Designing a nanobody against glycine cleavage system protein H

The target is glycine cleavage system protein H from Lapidilactobacillus.

Target sequence: MTEQTYFWQEKMANGQIKLGLNQSAREELGQVKYAELPQVDQKLAIGDTLLAVEAQKMVQDLPTPIAGRIVATHEALTTTPELLDTDDDQENWIAIVDQD

Starting nanobody, numbered sequentially along the chain: QVQLQESGGGLVQAGSSLRLACAATGSSVSYLVVGWYRQAPGKQRGMVAIIHRDGSTNYADSVKGRFTISRDNAKNTVYLQMNSLKPEDTATYYCHAVSRSGGGGRYGFSRYWGQGTQVTVSS

This is the structural model for those sequences.
Amino acid sequence: MTEQTYFWQEKMANGQIKLGLNQSAREELGQVKYAELPQVDQKLAIGDTLLAVEAQKMVQDLPTPIAGRIVATHEALTTTPELLDTDDDQENWIAIVDQD
Amino acid sequence: QVQLQESGGGLVQAGSSLRLACAATGSSVSYLVVGWYRQAPGKQRGMVAIIHRDGSTNYADSVKGRFTISRDNAKNTVYLQMNSLKPEDTATYYCHAVSRSGGGGRYGFSRYWGQGTQVTVSS
């Protein structure tokens, strides 16, 4: 699905961008069984993997929609990946990116 | 270091069955997400069936009800049972395995492909 977007984006007060799994991605993937996160301080270019996900319907490396440095990740996803299945942005967020 | 070897392909008439096997070395198949993909000449490689670590499966619509993926942990082998074969099923069939990264500064999945086995279905 080369033209689909997988992530919602929220611009934070400090200008950094919070990314999480959107509803379209959850429907396409099905229940998430395993997730792997980027490293804090890793620099990503557009197309680099933001989230590697093993899910009911597919196993996919989901590309970042924006370039930047990873400043934080939702570490709980490594042990509780089902948080990505929720509609709650406080639970299904993945990473915070600094585009500068 | 996972290696995959496919077998079981051949030339058969429409309506026949074949069973493909994908034997793995270097990891237990129970630690892998294993799938079958196929590619006909002039077409893109497409997913046929997937079996997950927990045993759950997913199939392409074109093969649902005719193909069954299964796993034998004792033989470290994943099978694709192909029933009611059609000429449209003619393709090279590839085994594909996905393992989780082991860490070490790289994330994402490690992916492995077999060399393929030919299935030809004549009318």
């Amino acid at each position: 699905m080369t033209e689909q977007t997988y992530f919602w984006q929220e611009k934070m007060a400090n200008g950094q961008i919070k990314l999480g799994l959107n509803q379209s991605a959850r429907e396409e993937l099905g229940q998430v069984k395993y997730a792997e996160l980027p490293q804090v301080d890793q620099k990503l270019a557009i197309g680099d993997t933001l989230l590697a996900v093993e899910a009911q319907k597919m196993v996919q490396d989901l590309p970042t929609p924006i370039a930047g440095r990873i400043v934080a990740t939702h570490e709980a996803l490594t042990t509780t990946p089902e948080l990505l299945d929720t509609d709650d942005d406080q639970e299904n967020w993945i990473a915070i990116v600094d585009q500068d | 270091q996972v290696q995959l070897q496919e077998s079981g392909g051949g030339l058969v008439q429409a309506g026949s069955s074949l069973r493909l096997a994908c034997a793995a070395t270097g990891s237990s198949v129970s630690y892998l997400v294993v799938g079958w993909y196929r590619q006909a000449p002039g077409k893109q490689r497409g997913m046929v069936a997937i079996i997950h670590r927990d045993g759950s499966t997913n199939y392409a619509d074109s093969v649902k009800g005719r193909f069954t993926i299964s796993r034998d942990n004792a033989k470290n082998t994943v099978y694709l049972q192909m029933n009611s074969l059609k000429p449209e099923d003619t393709a090279t069939y590839y085994c594909h395995a996905v393992s989780r990264s082991g860490g070490g500064g790289r994330y994402g999945f490690s992916r492995y492909w077999g060399q393929g086995t030919q299935v030809t279905v004549s009318s």

Nothing here has been measured: every structure and every effect on binding is a computed prediction.

Mutant 1. Does G108I, in the binder's CDR3, strengthen or weaken the complex with the target? Result: It is predicted to strengthen it greatly. The starting design has no reliable placement on the target, whereas the mutant settles into one. I108 only grazes target E36, so contacts do not explain the gain. Replacing a flexible glycine may help the loop hold a useful shape. This mutant becomes the running best.

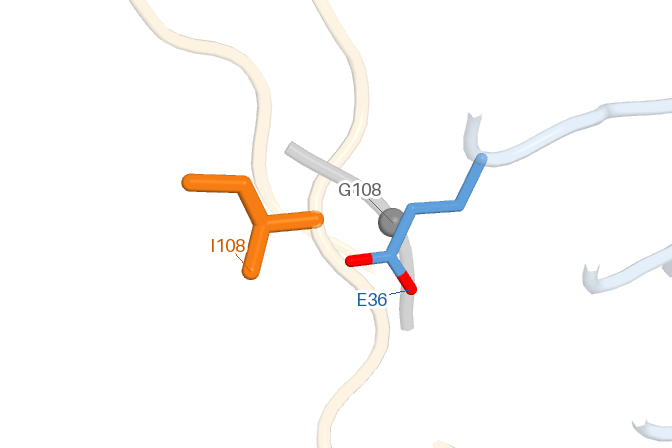
G108I beside target E36, with the old side chain gray, the new one orange and target residues blue, as in all the close-ups. Throughout, dashed lines are the polar contacts of just the one model drawn; a bond that most other predictions lack is treated as absent in the text.

Mutant 2. Do R100F and F109L, both in CDR3, cost us anything in binding? Result: No, predicted binding improves. Binder R100 had a hydrogen bond to target Y34 and a salt bridge with E54; F100 instead lies against target E36, A52, E54 and V59. Position 109 leaves target Y34 to E36 and, as leucine, rests on A52 and V59 to D61. The whole binder shifts: its Y37, I50 and N58 lose their contacts, while its H52 and R53 gain hydrogen bonds to target E54. The gain may owe as much to this new seating as to either side chain. Both edits are kept.

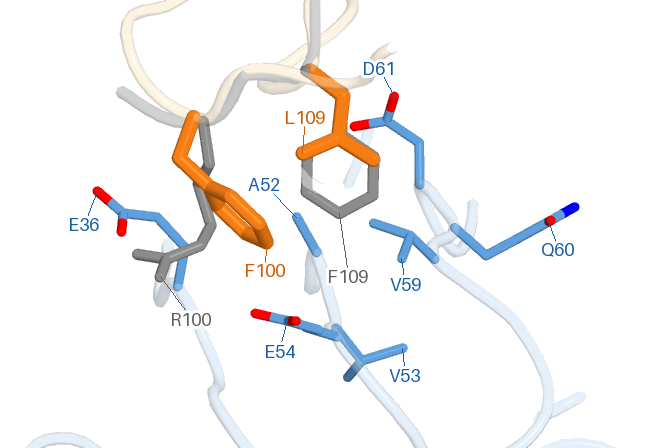
R100F and F109L among target E36, A52, E54 and V59 to D61.

Mutant 3. Would V33I in CDR1, with G102R and Y107I in CDR3, be a step backward? Result: No, it is a predicted step forward. Binder I33 covers target E54 and V59, as valine did. Where glycine made no lasting contact, R102 pairs its positive charge with target E36 and hydrogen-bonds to the backbone of L37. Position 107 trades target D61 for E36, L37 and T49, and neighboring R106 moves from target T49 to the backbone of K43. The new salt bridge is a plausible contributor, though it is not tested alone. All three edits carry forward.

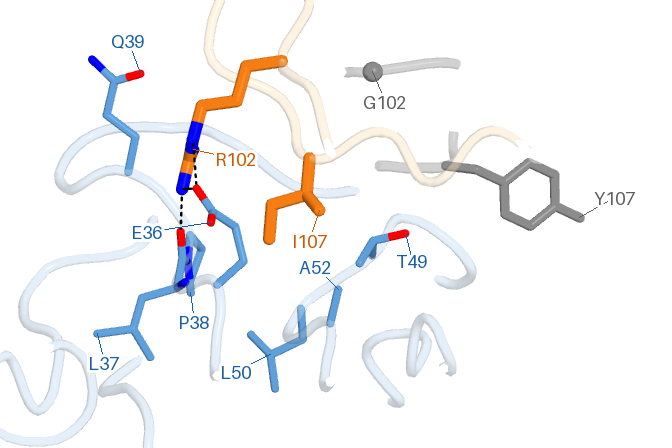
G102R and Y107I near target E36, L37, P38 and T49.

Mutant 4. Do R53I in CDR2 and R102G and R106K in CDR3 improve binding? Result: No, they make predicted binding far worse. The binder no longer finds a dependable position. Its three arginines had each formed a salt bridge: R53 with target E54, R102 with E36 and R106 with D48. Isoleucine and glycine cannot supply that charge, and lysine offers fewer hydrogen bonds, but the blame cannot be divided. Mutant 3 remains the running best.

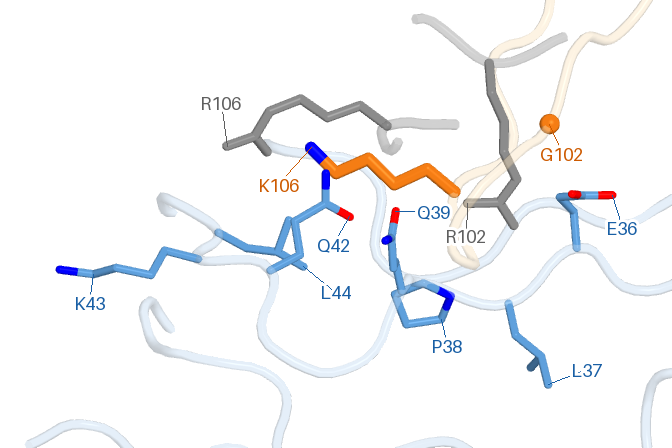
R102G and R106K near target E36, L37, Q42 and K43.

Mutant 5. Is binding better after L109Y in CDR3, or not? Result: Not. It is predicted to be much worse. Binder L109 nestles against target A52, V59, Q60 and D61, and with tyrosine no convincing complex emerges. A larger ring with a polar tip probably fits this spot poorly. Phenylalanine was accommodated here earlier, but with the binder seated differently. Leucine stays.

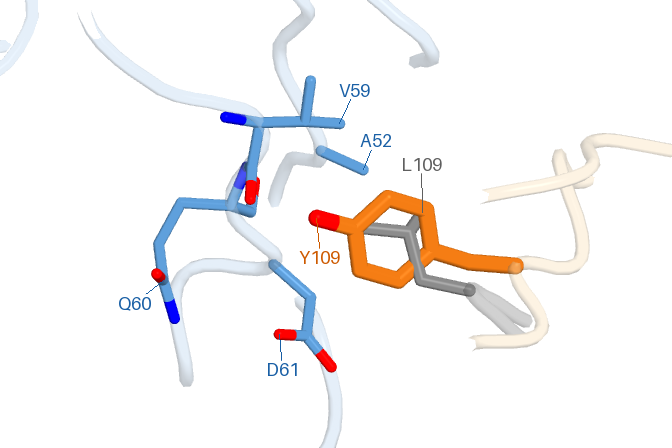
L109Y beside target A52, V59, Q60 and D61.

Mutant 6. Do H52Y in CDR2 and G105N and R106Y in CDR3 strengthen or weaken the complex? Result: They weaken it sharply in the prediction. No clear binding arrangement survives. Binder H52 had hydrogen-bonded to target E54 and the backbone of Q56, a geometry that the longer tyrosine may be unable to copy. G105 had only brushed target Q39 and Q42, while R106 had engaged Q42, K43 and D48. Any of the edits could be responsible, and none is kept.

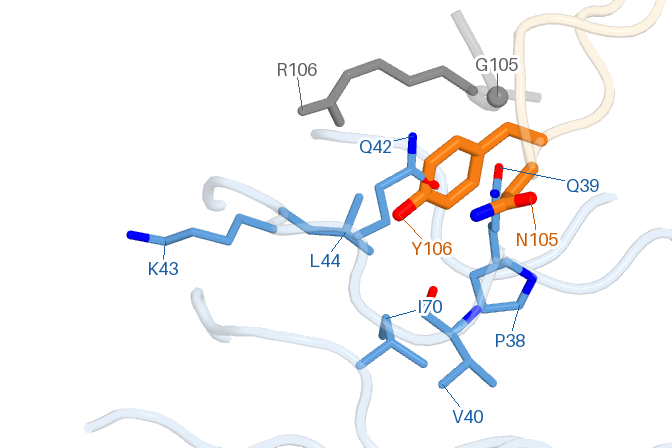
G105N and R106Y near target Q39, Q42, K43 and L44.

Mutant 7. Do R53S in CDR2 and I107Y in CDR3 cost us anything in binding? Result: Yes, much of the predicted binding is lost. The binder's placement becomes uncertain. Serine cannot replace the salt bridge from binder R53 to target E54, and tyrosine puts a broad ring where I107 fitted against target E36, L37 and T49. Since tyrosine sat at 107 in earlier designs that did find a placement, the lost arginine is a reasonable suspect. Both edits are dropped.

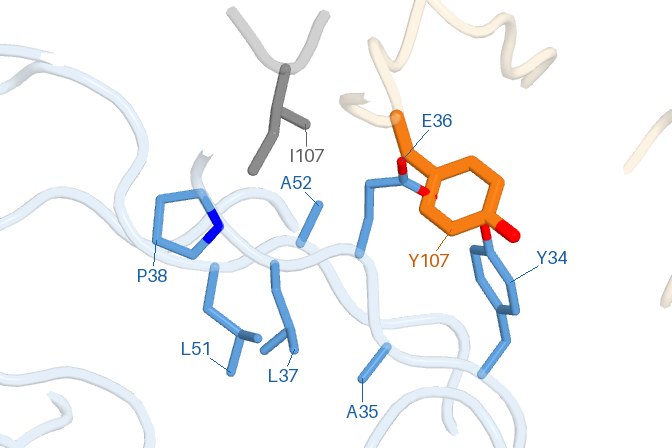
I107Y near target Y34, E36, L37 and A52.

Mutant 8. Would L109P in CDR3 be a step backward? Result: Yes, predicted binding worsens severely. The modelled complex is no longer trustworthy. Proline lacks leucine's reach toward target A52 and V59 to D61, and it also constrains the backbone, so either lost packing or a distorted loop could be the cause. The running best is unchanged.

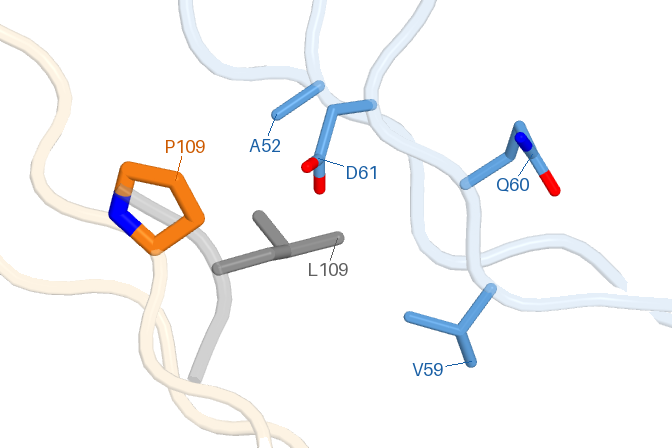
L109P beside target A52, V59, Q60 and D61.

Mutant 9. Do R106L, I107L and R111F, all in CDR3, improve binding? Result: No, the prediction is far worse. Binder L106 still touches target Q42 and D48, but loses the salt bridge to D48 and the hydrogen bond to the K43 backbone. L107 keeps target E36 and T49 and exchanges L37 for A52. F111 merely skims target V59 and D61, where arginine had hydrogen-bonded to the V59 backbone. Binder H52 and F100 also lose contacts. Nonpolar side chains seem poor substitutes for these polar links, and the edits are discarded.

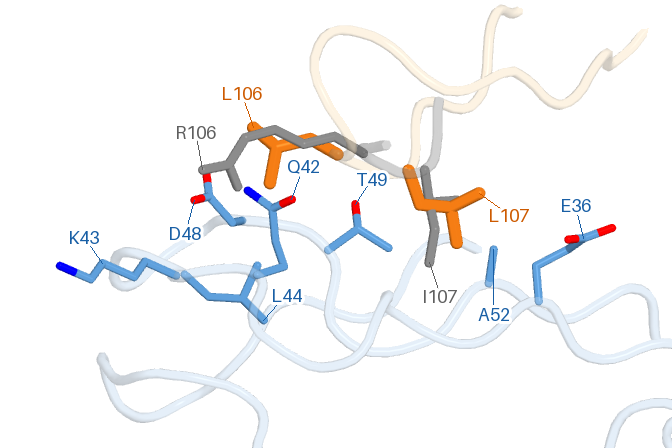
R106L and I107L among target E36, Q42, K43, D48, T49 and A52.

Mutant 10. Is binding better after G104M in CDR3, or not? Result: Not better; it is predicted to be about the same. Glycine and methionine alike make only glancing contact with target Q42, so the added side chain apparently finds nothing to grip. Mutant 3 is still the running best.

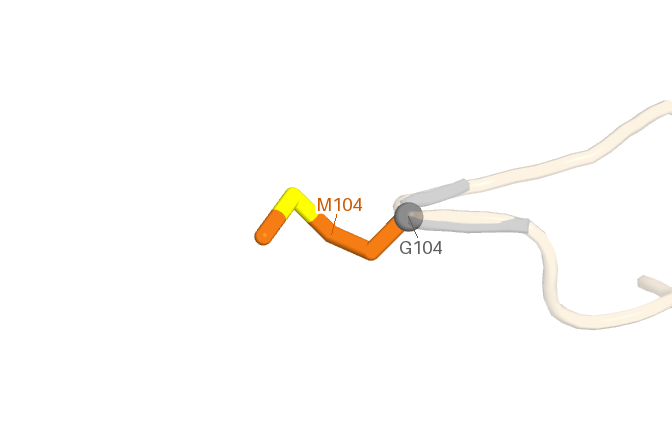
G104M, with no target residue close enough to be drawn.

Mutant 11. Do S56G in CDR2 and R106Y and S110D in CDR3 strengthen or weaken the complex? Result: They strengthen the modelled complex. Binder G56 gives up serine's hydrogen bond to target K33, and position 110 has no persistent contact before or after. Y106 loses the salt bridge to target D48, but keeps the hydrogen bond to the K43 backbone, adds one to Q42 and leans on L44. A ring that both packs and hydrogen-bonds may suit this patch, although the credit is shared. R106Y was also in mutant 6, which now casts suspicion on the other edits there. Mutant 11 becomes the running best.

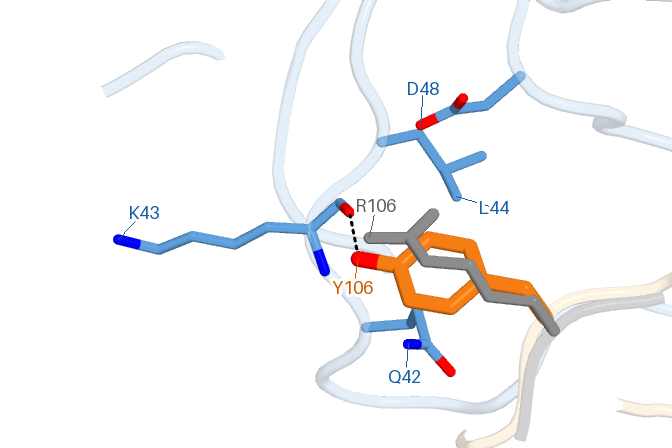
R106Y beside target Q42, K43, L44 and D48.

Mutant 12. Do R53T in CDR2 and R102G and I107Y in CDR3 cost us anything in binding? Result: Yes, the predicted loss is large. The binder has no well-defined place on the target. The edits remove the charges by which binder R53 and R102 held target E54 and E36, and replace the isoleucine resting on target E36 to P38 and T49. This echoes mutants 4 and 7, again without isolating a cause. None is kept.

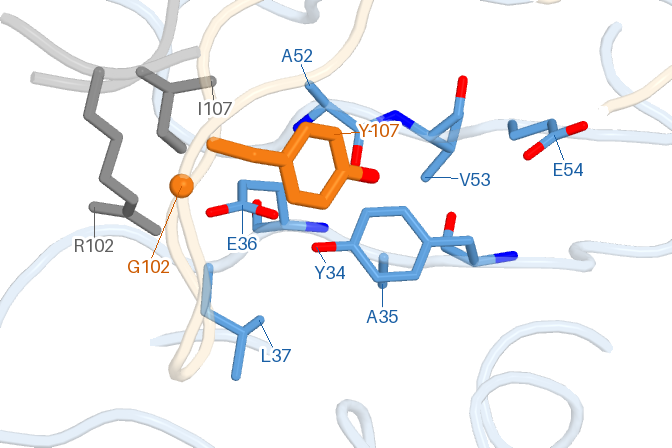
R102G and I107Y near target Y34, E36, L37 and E54.

Mutant 13. Would L109V in CDR3 be a step backward? Result: Yes, binding is expected to worsen. Leucine reaches target V59, Q60 and D61, but the shorter valine reaches only D61, and binder F100 loses touch with target E36. Taken with tyrosine and proline, this suggests that the site needs leucine's particular length and shape. L109 stays.

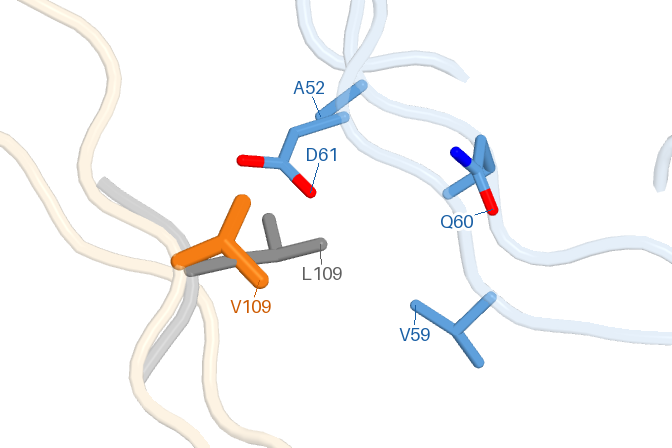
L109V near target A52, V59, Q60 and D61.

Mutant 14. Do D54T in CDR2 and R111K in CDR3 improve binding? Result: No, they make predicted binding worse. Binder D54 forms a salt bridge with target K33, which neutral threonine does not replace. K111 preserves arginine's salt bridge with target D61 but loses its hydrogen bond to the V59 backbone. Each edit removes a polar link, so both may contribute. Mutant 11 remains the running best.

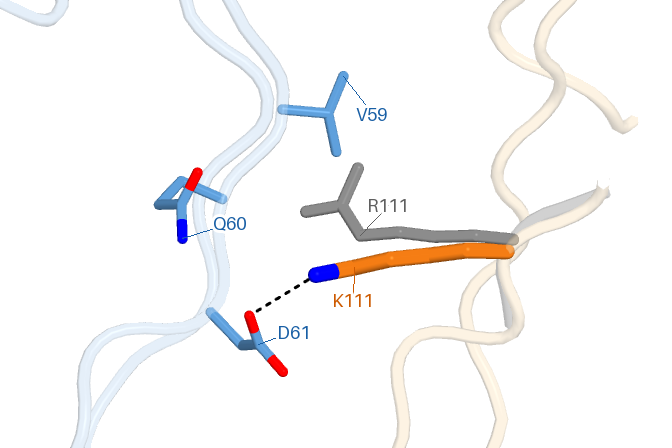
R111K beside target V59, Q60 and D61.

Mutant 15. Is binding better after I33T in CDR1 and D54L and N58G in CDR2, or not? Result: Not. It is computed to be far worse. No credible docking remains. Threonine brings a hydroxyl to where binder I33 covered target E54 and V59, leucine removes the charge facing target K33, and glycine removes the side chain resting on target Q56. The losses may add up, and the edits are set aside.

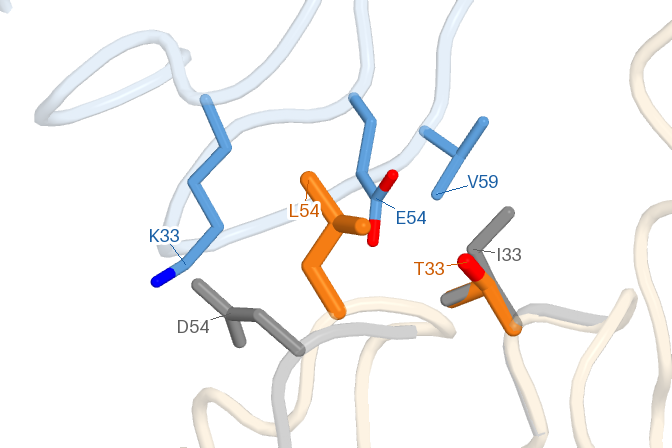
I33T and D54L near target K33, E54 and V59.

Mutant 16. Do H52Y in CDR2 and R102K in CDR3 strengthen or weaken the complex? Result: They are predicted to weaken it greatly. The binder cannot be placed with confidence. Its H52 had hydrogen-bonded to target E54 and the backbone of A55 and Q56, while its R102 had held both target E36 and the L37 backbone. Lysine keeps the charge but may not manage both links. H52Y has now appeared in two heavy losses, though never alone. Neither edit is kept.

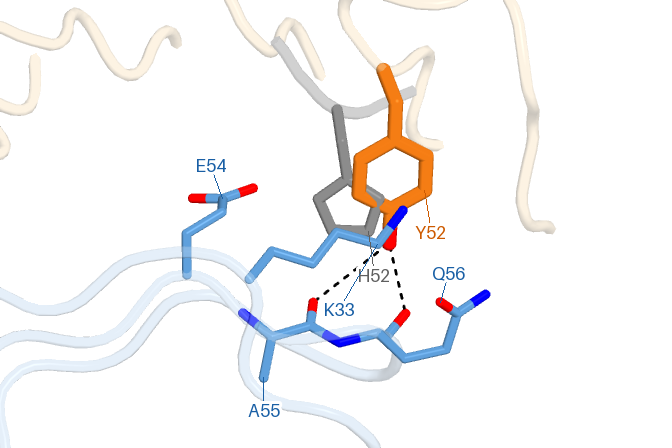
H52Y among target K33, E54, A55 and Q56.

Mutant 17. Do I33V in CDR1, N58G in CDR2 and Y106F in CDR3 cost us anything in binding? Result: Yes, predicted binding drops. Binder V33 still meets target E54 and V59, but G58 hardly reaches Q56. F106 lies against target Q42, L44 and D48 without tyrosine's hydrogen bonds to Q42 and K43, hinting that the hydroxyl matters. New contacts form with target Q56 and K57, while binder D54 loses its salt bridge and F100 loses some packing. The running best stands.

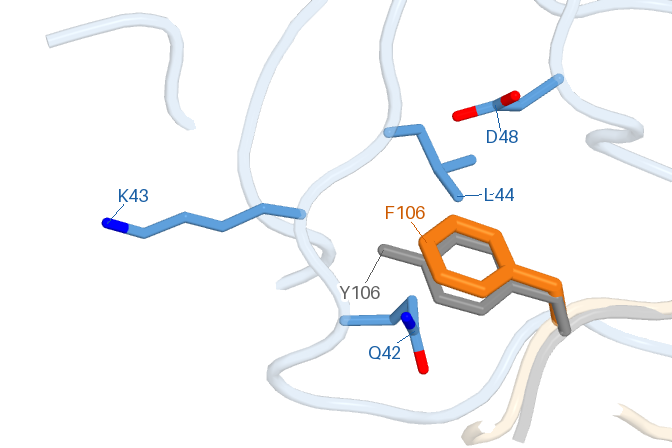
Y106F beside target Q42, K43, L44 and D48.

Mutant 18. Would R53K in CDR2 be a step backward? Result: Yes, modelled binding worsens. Binder K53 keeps its backbone hydrogen bond to target E54 but loses the salt bridge, despite carrying the same charge. Arginine's longer reach and forked tip probably matter, which also fits the losses in the mutants carrying isoleucine, serine or threonine here. R53 stays.

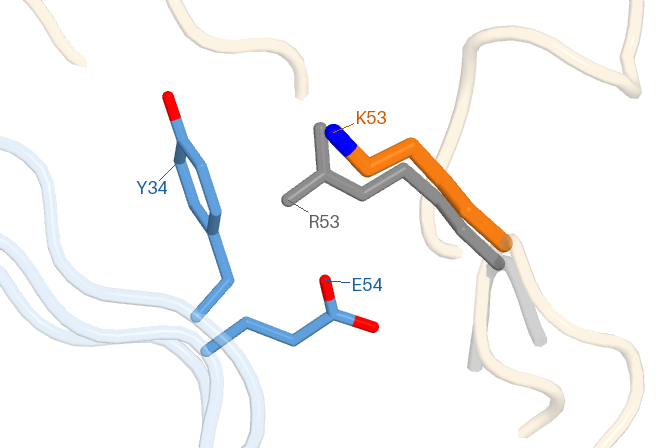
R53K near target Y34 and E54.

The best design overall is mutant 11, which carries V33I, S56G, R100F, G102R, R106Y, Y107I, G108I, F109L and S110D. It has a confidently modelled interface and is predicted to bind far better than the start.

Final sequence: QVQLQESGGGLVQAGSSLRLACAATGSSVSYLIVGWYRQAPGKQRGMVAIIHRDGGTNYADSVKGRFTISRDNAKNTVYLQMNSLKPEDTATYYCHAVSFSRGGGYIILDRYWGQGTQVTVSS

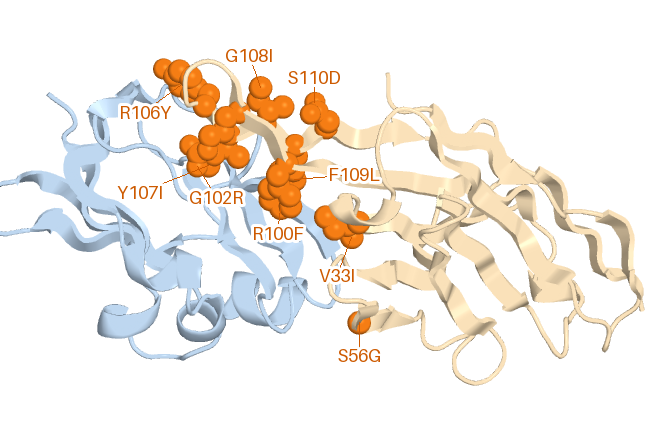
The whole final complex, with the target pale blue, the binder pale orange and the side chains that differ from the start as orange spheres.

The predictions favor a binder that answers this target's charges with well-shaped partners: arginine at 53 for target E54, at 102 for E36 and at 111 for D61, and aspartate at 54 for K33. They also favor hydrogen bonds to the target's backbone, from histidine at 52 to A55 and Q56 and from tyrosine at 106 to K43. Between these polar anchors they prefer fitted nonpolar packing, with binder I33, F100 and L109 around target V59, and I107 against target L37, P38 and T49. Isoleucine at 108 is favored over glycine despite making little contact.

The predictions argue against tyrosine, proline or valine at binder position 109 and against lysine at 53, and they show no benefit from methionine at 104. Less firmly, because these edits came in groups, they discourage tyrosine at 52 or 107, leucine or phenylalanine at 106, and replacing the charged anchors at 54, 102 and 111.